Nanobody recognition of a loop-rich site on a fascin domain

A protein surface that mixes hydrocarbon side chains with charged groups and exposed backbone poses two problems at once. A binder must cover the nonpolar parts closely, yet compensate any polar group that it deprives of water. The target here, a fascin domain-containing protein from Ceratobasidium sp. AG-Ba, offers such a surface, formed largely by loops. All structures and binding outcomes described are computed rather than measured.

Target sequence: MSIQAGTYSLRSVLDPTIFVGTGAVPAIYPPYPAPLRSIEAAYKDAINIQPTTGGYYVLKAHGQFIGYNGTDVKLLPLGGTAVEWAIVEVNGTDVYRLELPNQGKWWMTSGVKYTTIQLVDDDESLSEEWSILPYKF

Starting nanobody sequence: QVQLVESGGGLVQAGGSLRLSCAASGFDFSNVVMAWYRQAPGKEREWVAAIRTSTGITKYADSVKGRFTISRDNAKNTVYLQMNSLKPEDTAVYYCYVLLRDVYWGQGTQVTVSA

The two are predicted to dock like this:
Amino acid sequence: MSIQAGTYSLRSVLDPTIFVGTGAVPAIYPPYPAPLRSIEAAYKDAINIQPTTGGYYVLKAHGQFIGYNGTDVKLLPLGGTAVEWAIVEVNGTDVYRLELPNQGKWWMTSGVKYTTIQLVDDDESLSEEWSILPYKF
Amino acid sequence: QVQLVESGGGLVQAGGSLRLSCAASGFDFSNVVMAWYRQAPGKEREWVAAIRTSTGITKYADSVKGRFTISRDNAKNTVYLQMNSLKPEDTAVYYCYVLLRDVYWGQGTQVTVSA
């Protein structure tokens, strides 16, 4: 099932008290290209998901595109080239995995709060599985 | 209606073992994620272990790796948590949960580990 354009929160299937967010970042301009982290619900980010014509998705938080550096999932500097992510539903479960499709790397939480969301090789781990929920403050 | 019923809690000395059970009903058990959570008084809830019932793939919190084992019996719609080498720090109410469209919780079972 495709994801409609909109604003969402990402919640870990491994630990539903974990969401995706940057946490505290320096208040500077241009905006800090902060890593995305495993964070508690009170500080989760609003994540804008926009489908592309190729069937992939561009993601933004805090007005910045979500991309990566090495294995870290992170905000890109302003003017950075958008990464097109694959969003893949786990068969019949309303649960999703997020892939960097040219590299076979998937978003993963360690299950430890405040650690960076990592891009990892697929190991079929529950730590790579996410709920994509309409954002609610 | 979804029901999760935990059992097997109790009082045990440090170094001992307990086996918790979570009997599930009211949903298709064949391909879900089920898990155990715990909450000690005055502390945040802590995820402990999870299993996907279709594949048996598991994941554990670092604090319990090597000591706790989650398993399932799909014929009985039941998930287990074998807890070995228990420490006083494991004292908590243990909750079973299932992830469907929503997350559902059981009532919890008390585990108390005395020094």

Residues are numbered sequentially along each chain, not by an antibody scheme. In the starting model, the nanobody's framework residues Y37 and W47 and its CDR3 residues Y97, L99 and V103 gather around the target loop running from V13 to P16. V33 in CDR1 lies against the target's V13 and L126, while R52 in CDR2 forms a salt bridge with the target's E129. Each candidate is made from the running best, initially this design, and compared with it.

In essence, V33D pushes predicted binding sharply downward. The CDR1 valine rests against the target's V13 and L126, whereas the aspartate variant cannot be placed on the target with confidence. The likely cost is that of stripping water from a carboxylate between two hydrocarbon side chains.

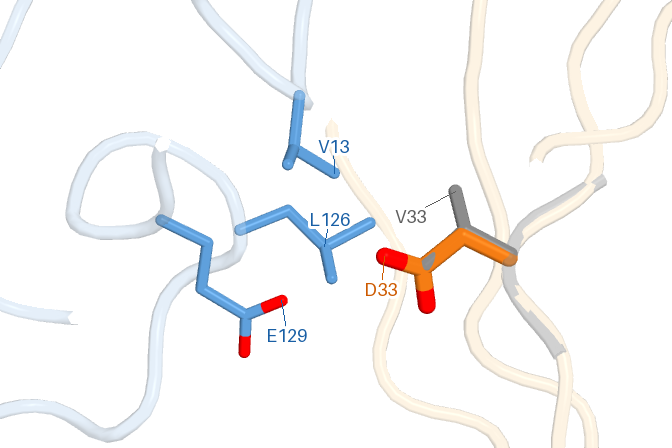
V33D, laid onto the earlier pose near target V13, L126 and E129, with the old side chain gray, the new one orange and target residues blue. Dashes in these pictures mark polar contacts in a single prediction; only those that persist from model to model count as bonds in the text.

Relative to the running best, Y97L + L99V strengthens the predicted association. In CDR3, position 97 gives up a hydrogen bond to the backbone of target L14 but keeps its contact with P16, and position 99 shifts from V13 to P16. The nanobody's L100 and V103 gain contacts with target R11, while its E44 loses a salt bridge to K113. Smaller side chains may let CDR3 settle closer, though neither substitution can be credited alone. Both are carried forward.

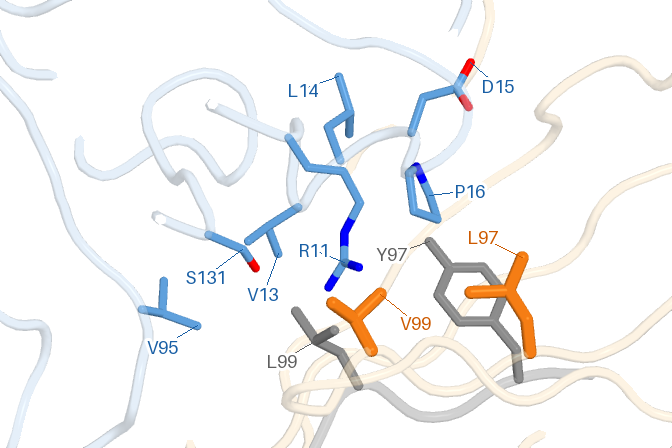
Y97L + L99V, with target R11 and the loop from V13 to P16.

The modelled grip of the R101D variant loosens greatly. R101 in CDR3 makes a backbone hydrogen bond to target R11 and a salt bridge to D94, and with aspartate no reliable pose emerges. Reversing the charge presumably turns attraction to D94 into repulsion.

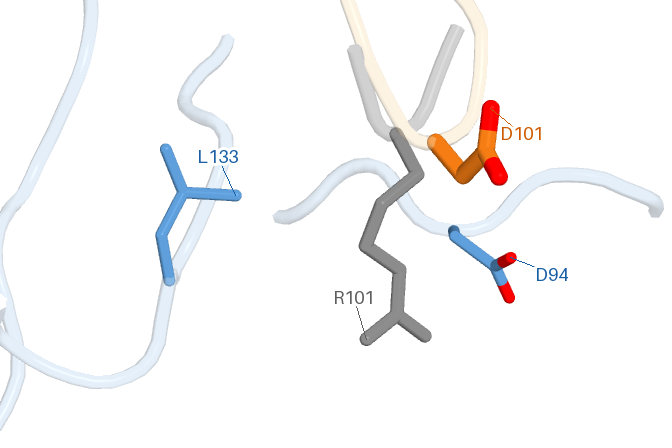
R101D, with target D94 and L133.

The pair A50V + L100I renders the nanobody less sticky toward the target in the prediction. A50 in CDR2 only grazes the target's L14 and L126, and valine makes fuller contact with L126. In CDR3, however, I100 lacks the backbone hydrogen bond that L100 makes to target R11. Branching next to the backbone may disturb that loop, but the two effects cannot be separated.

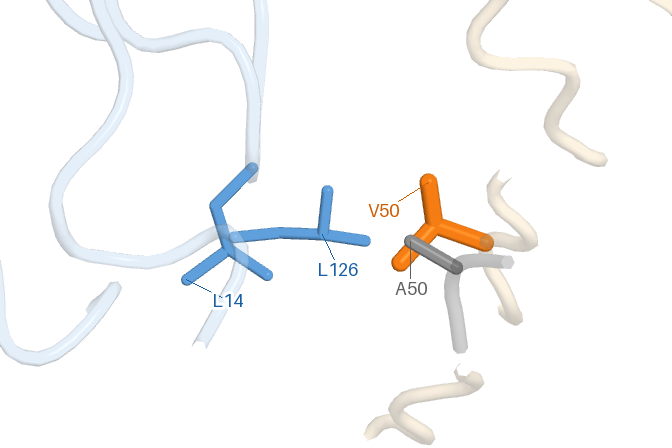
A50V, with target L14 and L126.

With I57Y, predicted binding comes out weaker than for the running best. The CDR2 isoleucine merely brushes the target's E124 and L126, while tyrosine lies against E124 and S125. Meanwhile the nanobody's L97 loses contact with P16, and its V103 with R11. Contact gained at one edge seems to be paid for in CDR3.

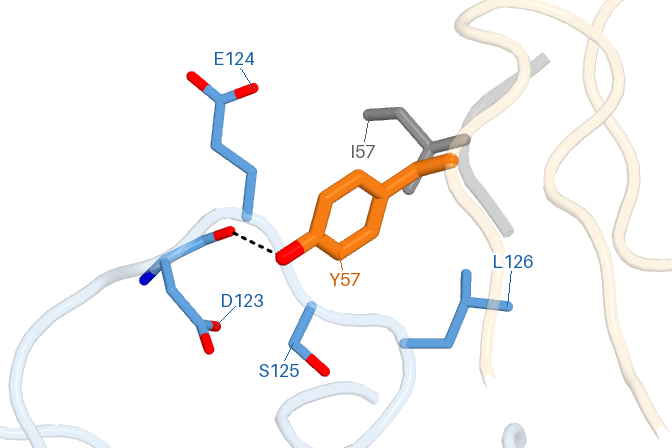
I57Y, with the target stretch from D123 to L126.

Next comes V33I, which is predicted to be a far looser binder than the running best. Isoleucine meets the same target residues as valine, V13 and L126, but the nanobody's L97 comes away from P16. One extra carbon in a snug space may be enough to prop the interface apart.

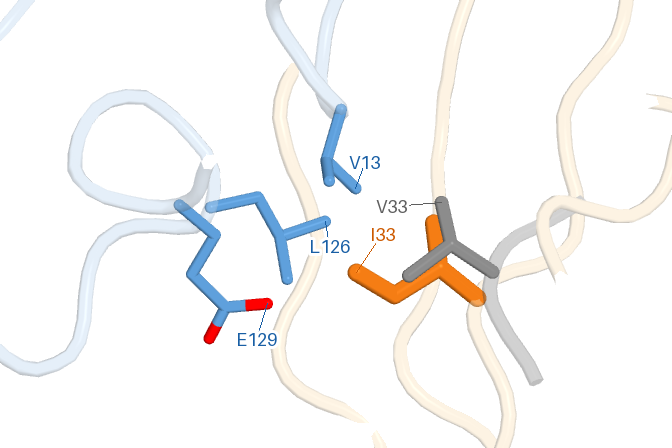
V33I, with target V13, L126 and E129.

On balance, T58S moves computed binding upward. The CDR2 threonine has no lasting contact with the target, and serine only skims L126, but the neighboring K59 gains a hydrogen bond to target S127. Removing a methyl group perhaps lets this stretch adjust, so the benefit would be indirect. This candidate becomes the running best.

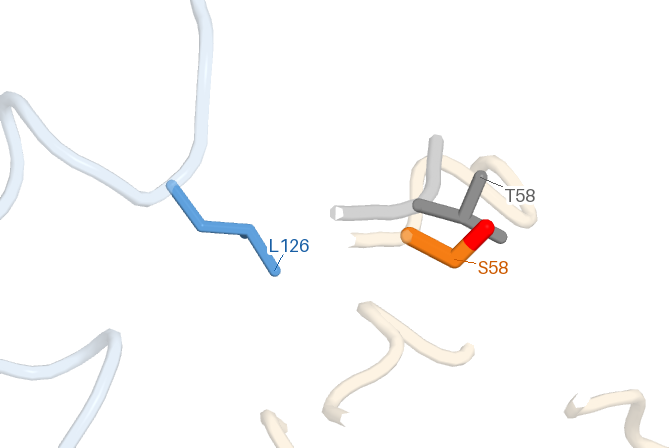
T58S, with target L126.

Compared with the running best, V103H greatly weakens the predicted association. The CDR3 valine sits against target P16, and the histidine variant finds no dependable binding position. A larger, polar ring is probably a poor partner for the hydrocarbon face of proline in this space.

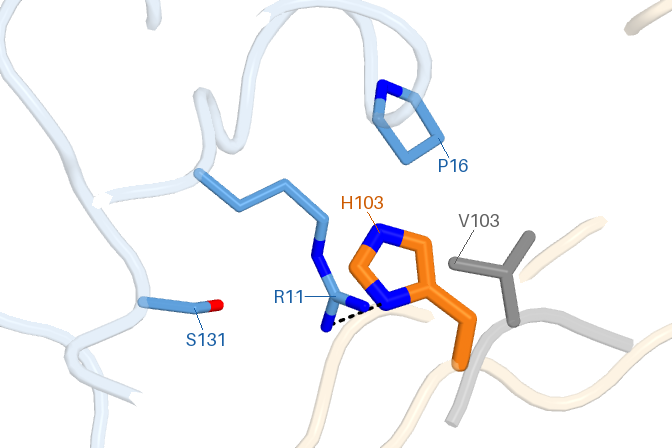
V103H, with target R11, P16 and S131.

The predicted hold of the R52Y + L100I variant slackens severely. Tyrosine replaces the CDR2 salt bridge to target E129 with a hydrogen bond and leans on V90, while I100 loses the backbone bond to R11 and only grazes D94. The pose shifts: the nanobody's N31 and Y37 find new hydrogen bonds to target backbone, but V33 leaves V13 and Y37 loses its bond to D15. The new bonds evidently do not repay the losses, though the blame cannot be divided between the substitutions.

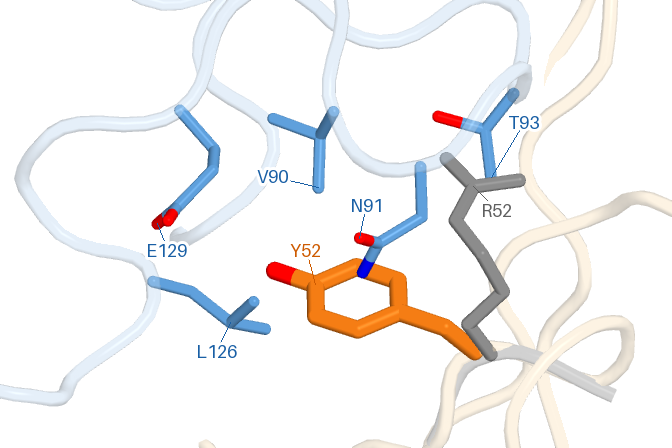
R52Y, with the old binder laid onto the new pose near target V90, N91, T93, L126 and E129.

In the model, A50I renders the nanobody much less sticky. Isoleucine presses against the target's V13, L14 and L126, where alanine has only glancing contact. The nanobody's W47 then loses its hydrogen bond to the L14 backbone and its contact with D15, and V99 leaves P16. Added bulk appears to displace its neighbors, a reading consistent with the earlier candidate containing A50V.

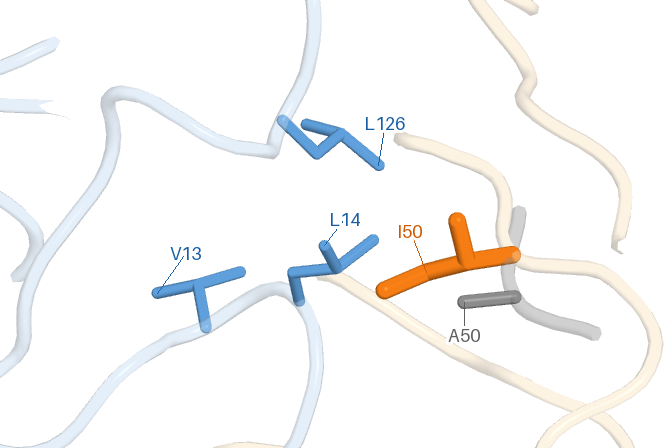
A50I, with target V13, L14 and L126.

With L97I, binding is predicted to be stronger than for the running best. Both isomers lie against target P16, so the contacts do not explain the gain. Isoleucine may simply fit the proline better, or suit the strand leading into CDR3. The substitution is kept.

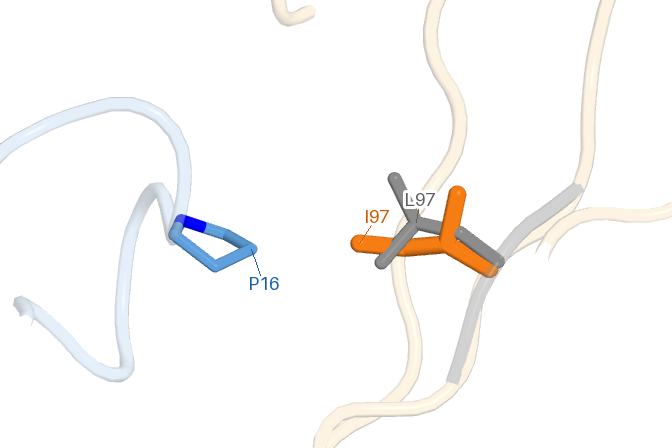
L97I, with target P16.

The next candidate, I97E, is computed to bind far more loosely than the running best. Isoleucine covers target P16, whereas glutamate leaves the complex without a trustworthy pose. Tyrosine, leucine and isoleucine all offer the proline a nonpolar surface, and a carboxylate there would probably lose water without gaining a partner.

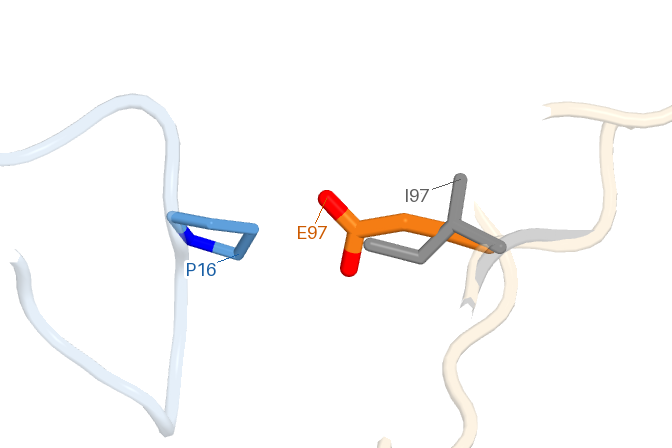
I97E, laid onto the earlier pose beside target P16.

Applied to the current running best, V33I pushes predicted binding steeply downward. Contact with the target's V13 and L126 persists, and the nanobody's Y37 gains contact with P16, but L100 and V103 both lose their hold on R11. In two backgrounds, then, enlarging this valine costs contacts in CDR3, which supports the idea of a tight size limit.

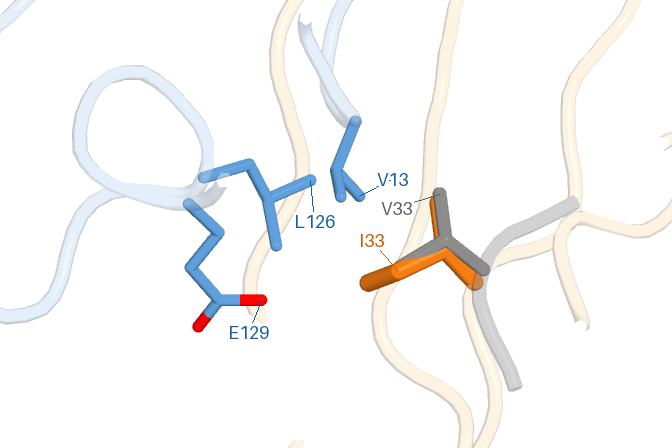
V33I, with target V13, L126 and E129.

Relative to the running best, L100D weakens the modelled association by a wide margin. The backbone hydrogen bond from this CDR3 position to target R11 survives, although the nanobody's V103 loses contact with R11. These contacts hardly account for so large a drop. Since both candidates containing L100I also fare worse, leucine may help to shape the loop.

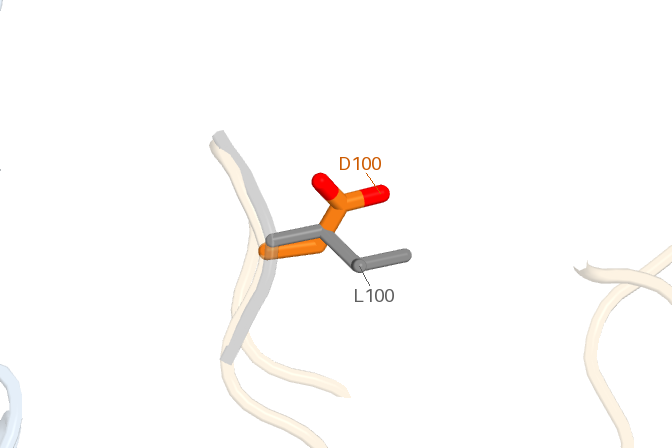
L100D, with no target residue close enough to be drawn.

The computed grip of the V33A + V99E variant loosens. Alanine scarcely reaches the target's V13 and L126, while glutamate keeps the valine's contacts with V13 and P16. New contacts from the nanobody's R52 to L126 and I57 to E124 do not compensate. Either an underfilled space or a charge on a nonpolar patch could be responsible.

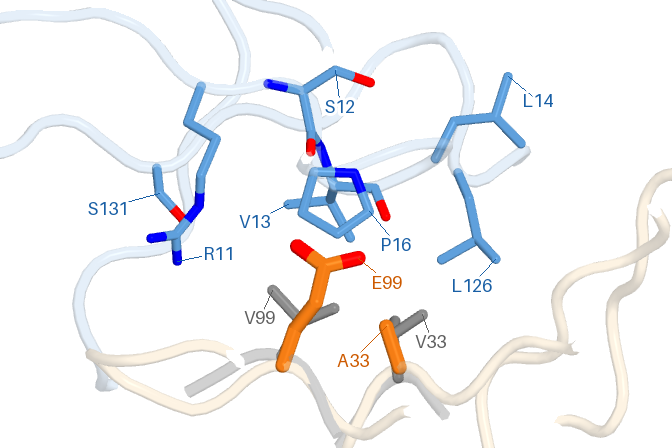
V33A + V99E, with target R11, V13, L14, P16 and L126.

Together, N31L + K59V are predicted to make the nanobody far less sticky. In CDR1, leucine loses the asparagine's hydrogen bond to the backbone of target N91 and only brushes T93. In CDR2, valine still meets target L14 but cannot replace the lysine's bond to S127. The nanobody's Y37 trades packing with D15 for P16, and R52 gains contact with L126. The two lost hydrogen bonds are a plausible cause, in unknown proportions.

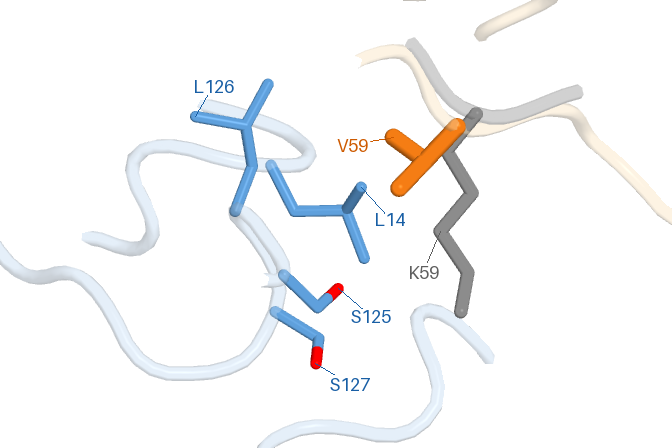
K59V, with target L14, S125, L126 and S127.

With R52N, predicted binding comes out far weaker than for the running best. Arginine pairs with target E129, and the shorter, neutral asparagine yields no convincing complex. Taken with the candidate containing R52Y, this suggests that the position needs positive charge and reach, beyond mere hydrogen bonding.

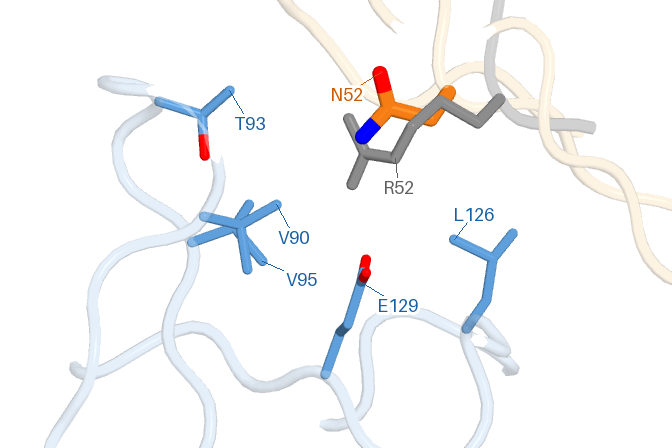
R52N, with target V90, T93, V95, L126 and E129.

The best design overall therefore carries T58S + Y97I + L99V. It has a confidently modelled interface and is predicted to bind far better than the starting nanobody.

Final sequence: QVQLVESGGGLVQAGGSLRLSCAASGFDFSNVVMAWYRQAPGKEREWVAAIRTSTGISKYADSVKGRFTISRDNAKNTVYLQMNSLKPEDTAVYYCIVVLRDVYWGQGTQVTVSA

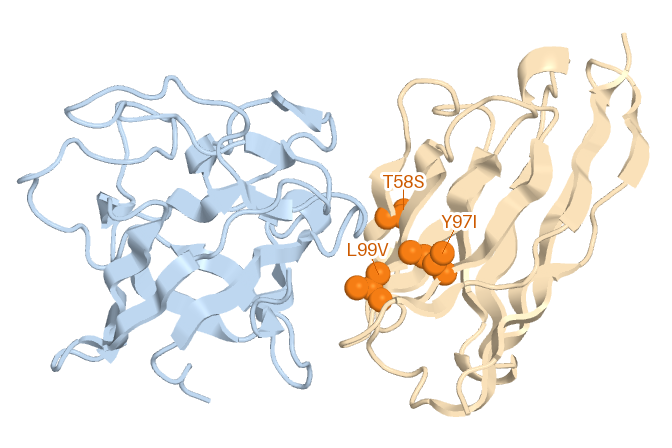
The final complex, with the target pale blue, the nanobody pale orange and the side chains that differ from the start as orange spheres.

The predictions favor a binder that covers the target's V13, P16 and L126 with compact nonpolar side chains: valine at 33, isoleucine at 97, and valine at 99 and 103. Alanine at 50 appears to leave room for W47, which with Y37 holds the target's L14 and D15, although those two framework residues are never varied. Around this center, the models favor R52 paired with target E129, R101 paired with D94, and leucine at 100 with its backbone bonded to R11. N31 and K59, tested only together, supply hydrogen bonds to the target's N91 backbone and S127, the latter appearing with serine at 58.

The same predictions argue against acidic side chains at 33, 97, 100 and 101, against losing either arginine, and against extra bulk at 33, 50, 57 or 103. At this site, a larger side chain that gains contact locally often costs contacts elsewhere in the modelled interface.